# Mutating a minibinder against hydroxymyristoyl-ACP dehydratase

The target is hydroxymyristoyl-ACP dehydratase from Halodesulfovibrio.

Target sequence: MFNLTGTFTFPADEAALQDHFPDSPVIPGTLIIHSFVHALRTRMPEAMLSANRFRFKEFITPASYQYSIEQTPSGFSCTLFNKGRKAVTGRLDIQTRGDANG

Starting binder sequence: GPRVRVYRKDGDVEIEPDGVNLDTKEGLMLLLDLMNIAFQLAFKMAGRPIPKELKPKTEEERKRLIENAKKYSDEEDYKTFLKILEEQ

Co-folded model of the target and the binder:
């Protein structure tokens, strides 16, 4: 069973995020999804992936957060933790070949 | 199919880019649009200012966001998204 854990760090001075935020800047969800994709691709660089059922339960601010990627029958279950809570969940599923149906 | 959902309790947001291929330009652009729509709705529901980077920069982008919100959100969220854009 493949499991990957680690820490994502989202720095406060990230240029893509620094535009007139209030006192509590929020990390874009696309950056969070890309962080999961990047982590998975250092292990499986040729996997064709689709994103499914990503849920963002809390606004994520700049800081370091633990994550997990757990293999499932169809792909991978992704979780970002904020102080032990599952703040973001989602799946990165492996694209199957053969059919043109997306 | 692809879907944007905003859960009104607690402002949770779900994106279902079902079948969206992250390795194609078309799939990545759709994901970016769904995320933009969902997060603008989430900020509005939370009573927080919507970050400037989510605001469409061109008329073309604005029209694309409106079309995708119509296709992939329920009617209530679509109407709310339209109001958000009108306020900007």
């Amino acid at each position: 069973m493949f499991n990957l854990t680690g820490t994502f760090t989202f720095p406060a001075d990230e240029a893509a995020l620094q535009d007139h935020f209030p006192d509590s800047p929020v990390i874009p969800g696309t950056l969070i999804i890309h962080s999961f994709v990047h982590a998975l691709r250092t292990r499986m660089p040729e996997a064709m992936l689709s994103a499914n059922r990503f849920r963002f339960k809390e606004f994520i601010t700049p800081a370091s957060y633990q994550y997990s990627i757990e293999q499932t029958p169809s792909g991978f279950s992704c979780t970002l933790f904020n102080k032990g809570r599952k703040a973001v969940t989602g799946r990165l599923d492996i694209q199957t070949r053969g059919d043109a149906n997306g | 199919g692809p879907r944007v959902r905003v859960y009104r309790k607690d402002g949770d947001v779900e994106i279902e880019p079902d079948g969206v291929n992250l390795d194609t330009k078309e799939g990545l652009m759709l994901l970016l649009d769904l995320m933009n729509i969902a997060f603008q709705l989430a900020f509005k529901m939370a009573g927080r200012p919507i970050p400037k980077e989510l605001k469409p920069k061109t008329e073309e982008e604005r029209k694309r966001l409106i079309e995708n919100a119509k296709k992939y959100s329920d009617e209530e969220d679509y109407k709310t998204f339209l109001k958000i854009l009108e306020e900007q």

All structures and binding effects described here are computed predictions rather than measurements.

Mutant 1. Met35→Gln and Phe39→Ala alter the binder's first helix, where both original residues rest on target Gly29 and Phe56, and Met35 also meets target Thr30. The pair is predicted to diminish binding greatly, so the starting design remains the running best. No reliable bound arrangement emerges. Lost hydrophobic packing is a plausible cause, but neither mutation can be blamed individually.

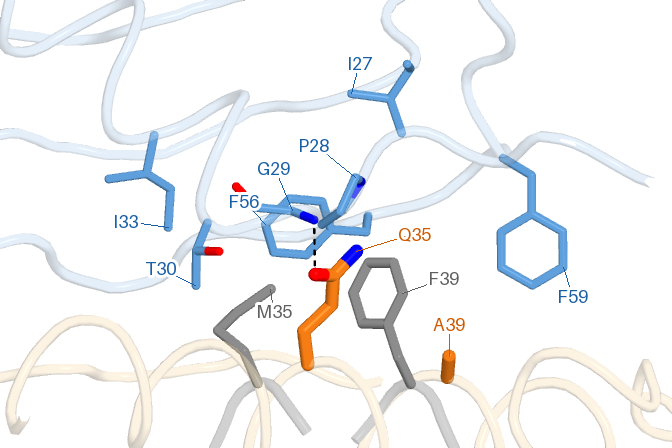
Met35→Gln and Phe39→Ala near target Gly29, Thr30 and Phe56, with old side chains gray, new ones orange and target residues blue. Here and below, any dashes link polar atoms that lie close in one sampled model; the discussion ignores those that don't recur across predictions.

Mutant 2. Glu14→Lys reverses a charge on the binder's second strand, where the glutamate forms salt bridges with target Arg53 and Arg55. The mutant is far inferior by the score and is dropped. Its placement on the target becomes uncertain, probably because attraction to the arginines turns into repulsion.

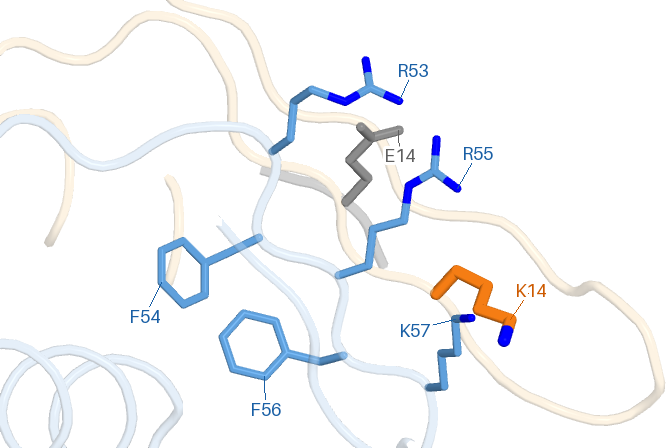
Glu14→Lys, overlaid on the earlier design's pose, beside target Arg53 and Arg55.

Mutant 3. Leu32→Glu replaces a first-helix leucine that lies against target Thr30. It is predicted to boost binding greatly and becomes the running best. The glutamate still lies against Thr30, so the contacts do not explain the gain. A polar side chain may suit this spot better than a hydrophobic one.

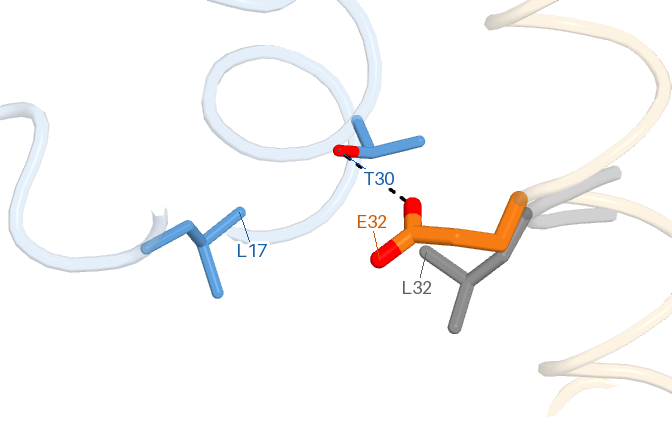
Leu32→Glu with target Leu17 and Thr30.

Mutant 4. Phe39→Glu removes a first-helix ring that, in the running best, contacts target Gly29, Phe56 and Phe59. The mutation is predicted to be beneficial and is carried forward. Glu39 hydrogen-bonds to the backbone of target Gly29, an interaction that appears to outweigh the lost aromatic packing.

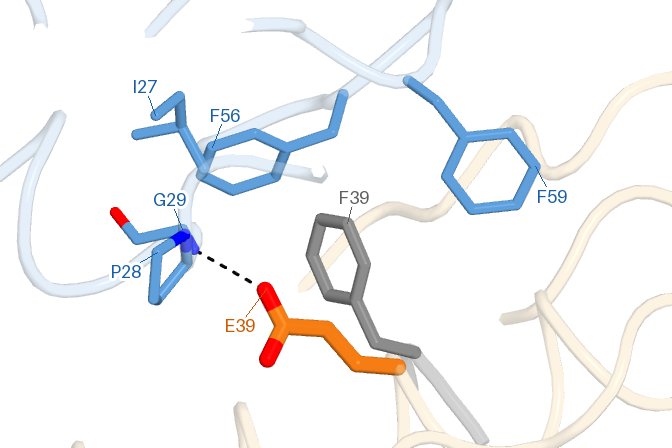
Phe39→Glu among target Gly29, Phe56 and Phe59.

Mutant 5. Pro17→Ile and Asn21→Ser both fall in the second strand. The proline sits against target Ala51 and Asn52, while the asparagine grazes target Leu49 and Gln95. Far superior by the score, this mutant becomes the running best. Ser21 hydrogen-bonds to target Gln95, and Ile17 pairs its backbone with target Arg53 and Phe54, the role binder Ile15 has in the starting design. The strand has shifted register: Ile15 now pairs with and leans on target Phe56, and binder Glu14 meets target Lys57. Binder Tyr7 and Asp12 lose their contacts with target Arg55, and Asp12 also leaves Lys57. Proline has no backbone NH to donate, so replacing it plausibly permits the new pairing, although neither mutation is tested alone.

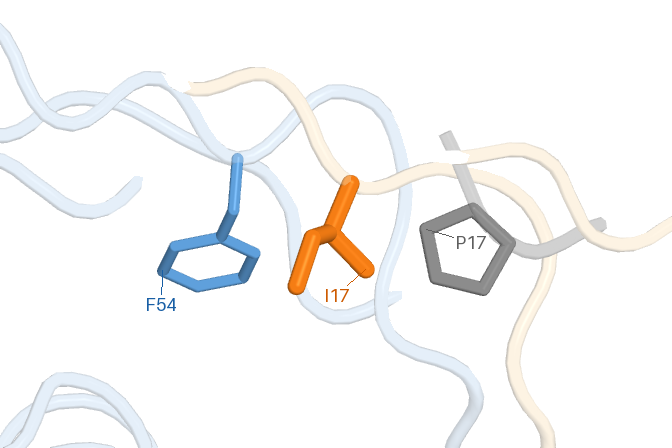
Pro17→Ile beside target Phe54, with the old binder overlaid on the new pose.

Mutant 6. Leu22→Tyr enlarges a binder loop residue that touches target Leu49, Ser50 and Ala51 and pairs with the Leu49 backbone. The mutation is predicted to be neutral and is not kept. Tyrosine preserves the backbone pairing, contacts target Ile33, His34, Val37 and Leu49, and hydrogen-bonds to His34. These additions may merely offset the packing lost at Ser50 and Ala51.

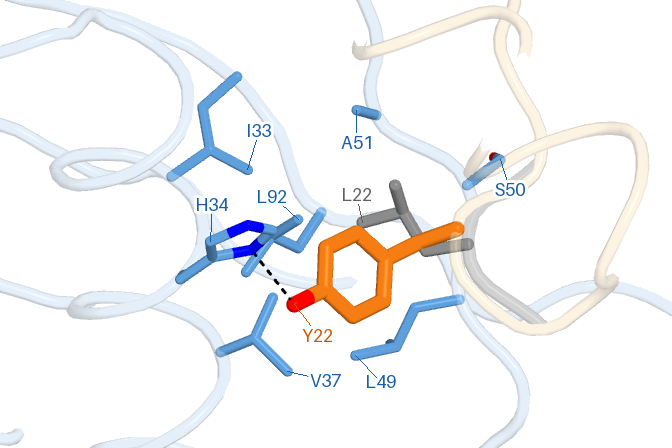
Leu22→Tyr with target Ile33, His34, Val37 and Leu49.

Mutant 7. Met35→Phe changes the helix residue covering target Gly29, Thr30 and Phe56, and Pro49→Gly changes a loop residue resting on target Phe21. Predicted binding hardly moves, and the running best stands. Phe35 keeps the methionine's partners and adds target Ile33, whereas Gly49 has no lasting contact. Either both mutations are tolerated or their effects cancel.

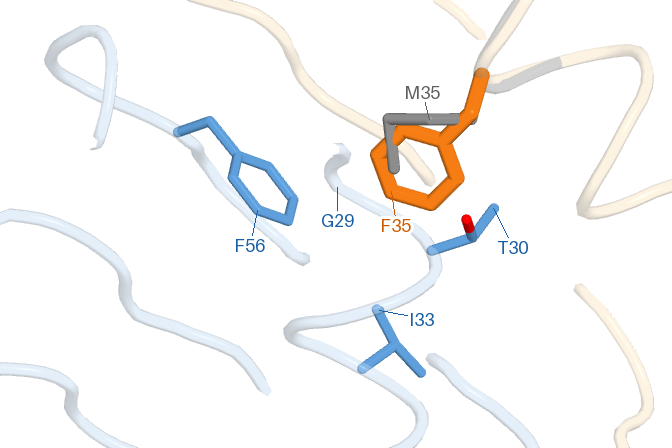
Met35→Phe against target Gly29, Thr30, Ile33 and Phe56.

Mutant 8. Ile17→Leu alters the strand residue paired with target Arg53 and Phe54, while Glu53→Ser alters a binder loop residue that brushes target Leu17. The mutant is level with the running best by the score and is set aside. The new leucine keeps the same backbone bonds, and the serine only skims target Ala16. This fits the idea that binder position 17 works mainly through its backbone.

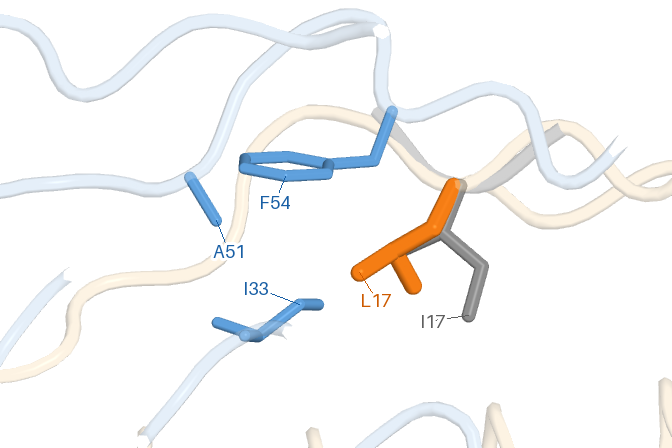
Ile17→Leu near target Ile33, Ala51 and Phe54.

Mutant 9. Asp23→Asn removes the charge from a binder loop residue lying against target Met48. The predicted effect is neutral, so aspartate stays. Asparagine retains that contact and adds hydrogen bonds to target Gln95 and the backbone of target Leu49. Such bonds may gain little if they only replace bonds to water.

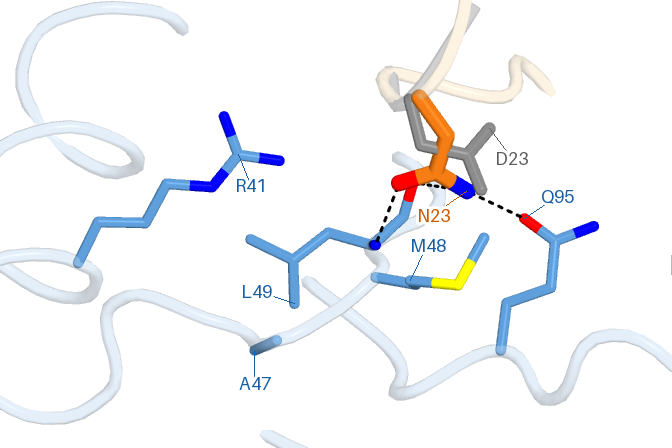
Asp23→Asn beside target Met48, Leu49 and Gln95.

Mutant 10. Ser21→Lys replaces the strand serine that hydrogen-bonds to target Gln95. It is predicted neither to boost nor to diminish binding and is not adopted. Lysine loses the bond and only grazes target Leu49, Ser50 and Gly102, while binder Leu54 gains contact with target Phe21. The serine's bond therefore seems dispensable.

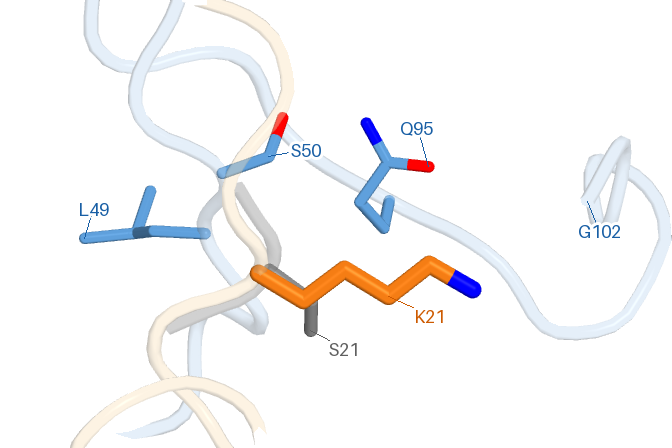
Ser21→Lys with target Leu49, Ser50, Gln95 and Gly102.

Mutant 11. Pro49→Ile exchanges the loop proline that rests on target Phe21. By the score the two designs are comparable, and proline remains. Isoleucine makes no persistent contact with the target, suggesting that the proline's packing contributes little.

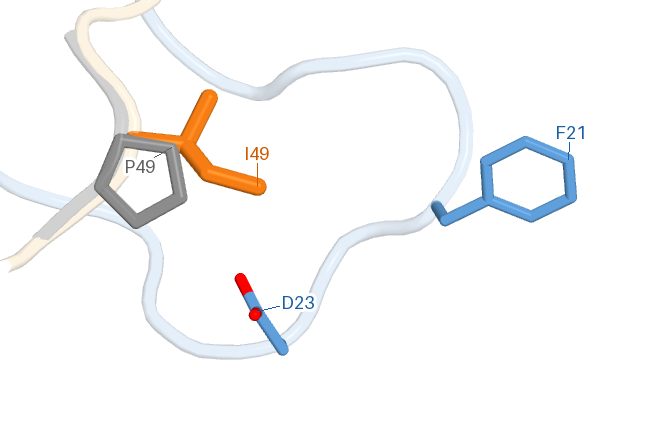
Pro49→Ile near target Phe21 and Asp23.

Mutant 12. Ile15→Asp puts a charge on the strand where isoleucine pairs with and leans on target Phe56. It comes with Glu53→Ser, at the loop position that brushes target Leu17. Together they are predicted to be neutral, and neither is kept. Asp15 maintains both backbone pairing and packing, Ser53 skims target Asp19 and His20, and binder Glu16 gains contact with target Arg53. Again, the backbone appears to matter more than the side chain.

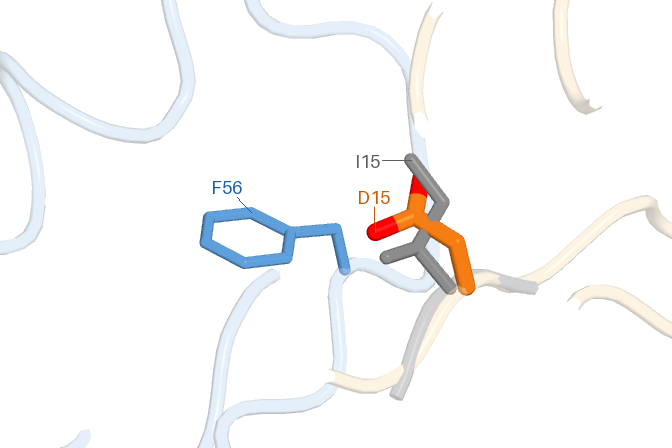
Ile15→Asp beside target Phe56.

Mutant 13. Glu16→Pro and Gly19→Tyr both alter the second strand. Glu16 lies along target Arg55 in a salt bridge, and the Gly19 backbone hydrogen-bonds to target Ala51 and Asn52. The combination is predicted to be strongly deleterious and is discarded. No dependable complex is modelled. Proline removes the acidic group and may distort the strand, while tyrosine may crowd the space glycine occupies, but their effects cannot be separated.

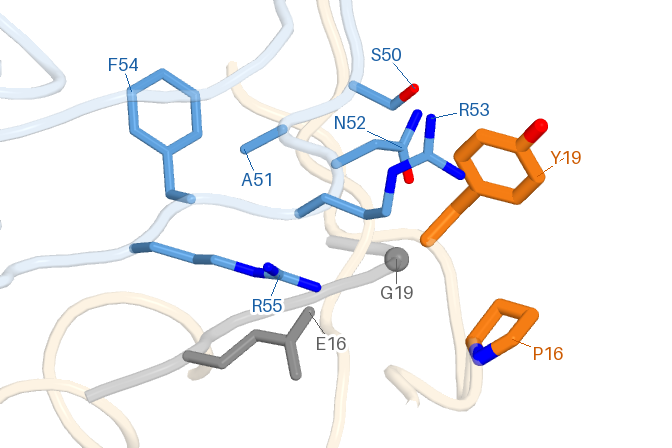
Glu16→Pro and Gly19→Tyr, overlaid on the earlier design's pose, along target Ser50 to Arg55.

Mutant 14. Glu32→Thr shortens the helix side chain lying against target Thr30. Predicted binding is essentially unchanged, and glutamate is retained. Threonine only just reaches Thr30 and carries no charge, so the gain in mutant 3 probably comes from exchanging leucine for something polar rather than from the carboxylate itself.

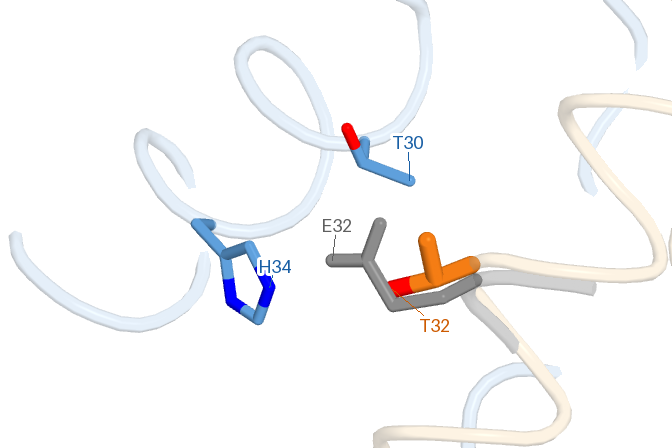
Glu32→Thr with target Thr30 and His34.

Mutant 15. Lys52→Asn changes a binder loop residue in glancing contact with target His20. The mutant is neither superior nor inferior by the score, leaving the running best in place. Asparagine finds no regular partner, and there was probably little interaction to lose.

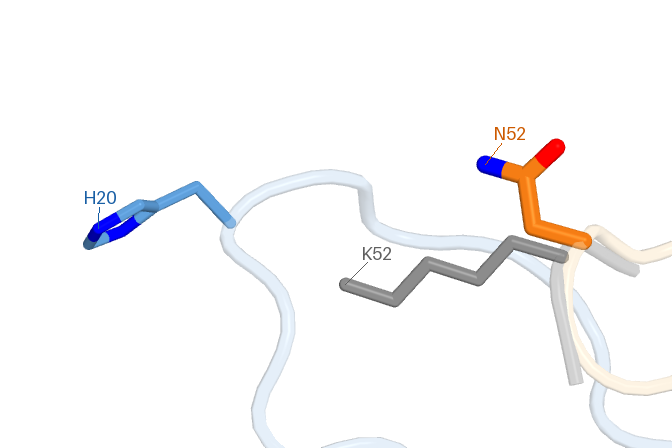
Lys52→Asn near target His20.

Mutant 16. Asp23→Asn, at the loop position against target Met48, is combined with Lys44→His, at a first-helix position with no consistent target contact. The pair is predicted to be neutral and is not carried forward. Asn23 again touches Met48 and hydrogen-bonds to target Leu49 and Gln95, while His44 remains unengaged. As in mutant 9, the added bonds seem to bring no net benefit.

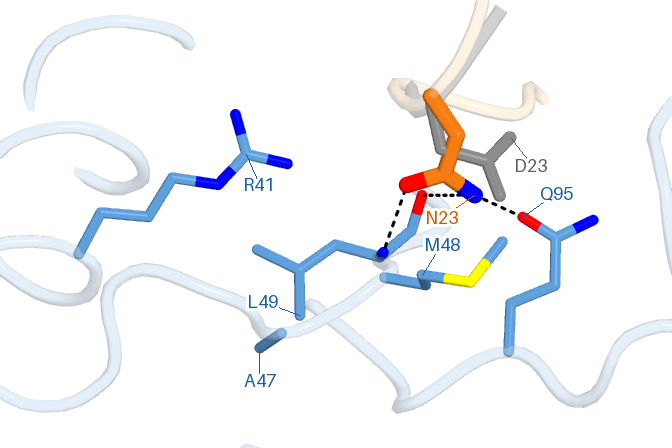
Asp23→Asn with target Arg41, Met48, Leu49 and Gln95.

The best design overall is mutant 5, which carries Pro17→Ile, Asn21→Ser, Leu32→Glu and Phe39→Glu. It is far superior to the start by the score, and its interface is predicted with confidence.

Final binder sequence: GPRVRVYRKDGDVEIEIDGVSLDTKEGLMLLEDLMNIAEQLAFKMAGRPIPKELKPKTEEERKRLIENAKKYSDEEDYKTFLKILEEQ

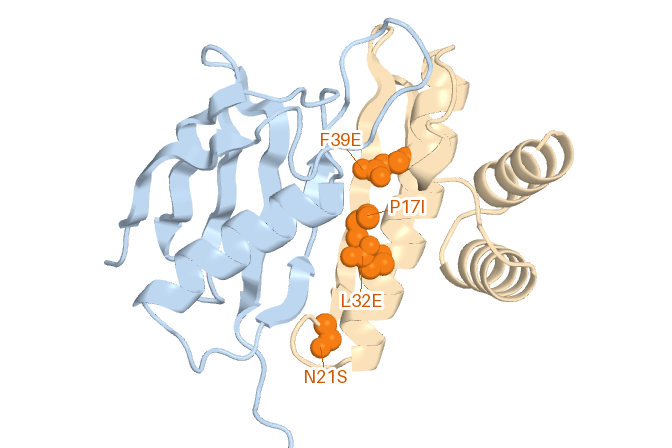
The whole final complex, with the target pale blue, the binder pale orange and side chains that differ from the start as orange spheres.

The predictions favor a binder whose second strand and following loop, from positions 15 to 22, pair their backbone with the target between Leu49 and Phe56. Binder position 17 accepts isoleucine or leucine, positions 15 and 21 appear permissive, and position 22 takes leucine or tyrosine. An acidic residue facing target Arg55 is favored, supplied by binder Glu14 in the starting register and Glu16 in the final one.

On the binder's first helix, the predictions favor polar glutamate or threonine at 32 and a glutamate at 39 that reaches the backbone of target Gly29. Between them, position 35 appears suited to a hydrophobic methionine or phenylalanine over target Phe56. Binder Leu31 also contacts target Thr30 and Ile33, and binder Ala42, Phe43, Ala46 and Arg48 gather around target Phe59, though these positions are untested. The predictions argue against proline within the pairing strand and positive charge facing the target's arginines. On the evidence of double mutants only, bulk at binder position 19, and glutamine at 35 combined with alanine at 39, are also best avoided.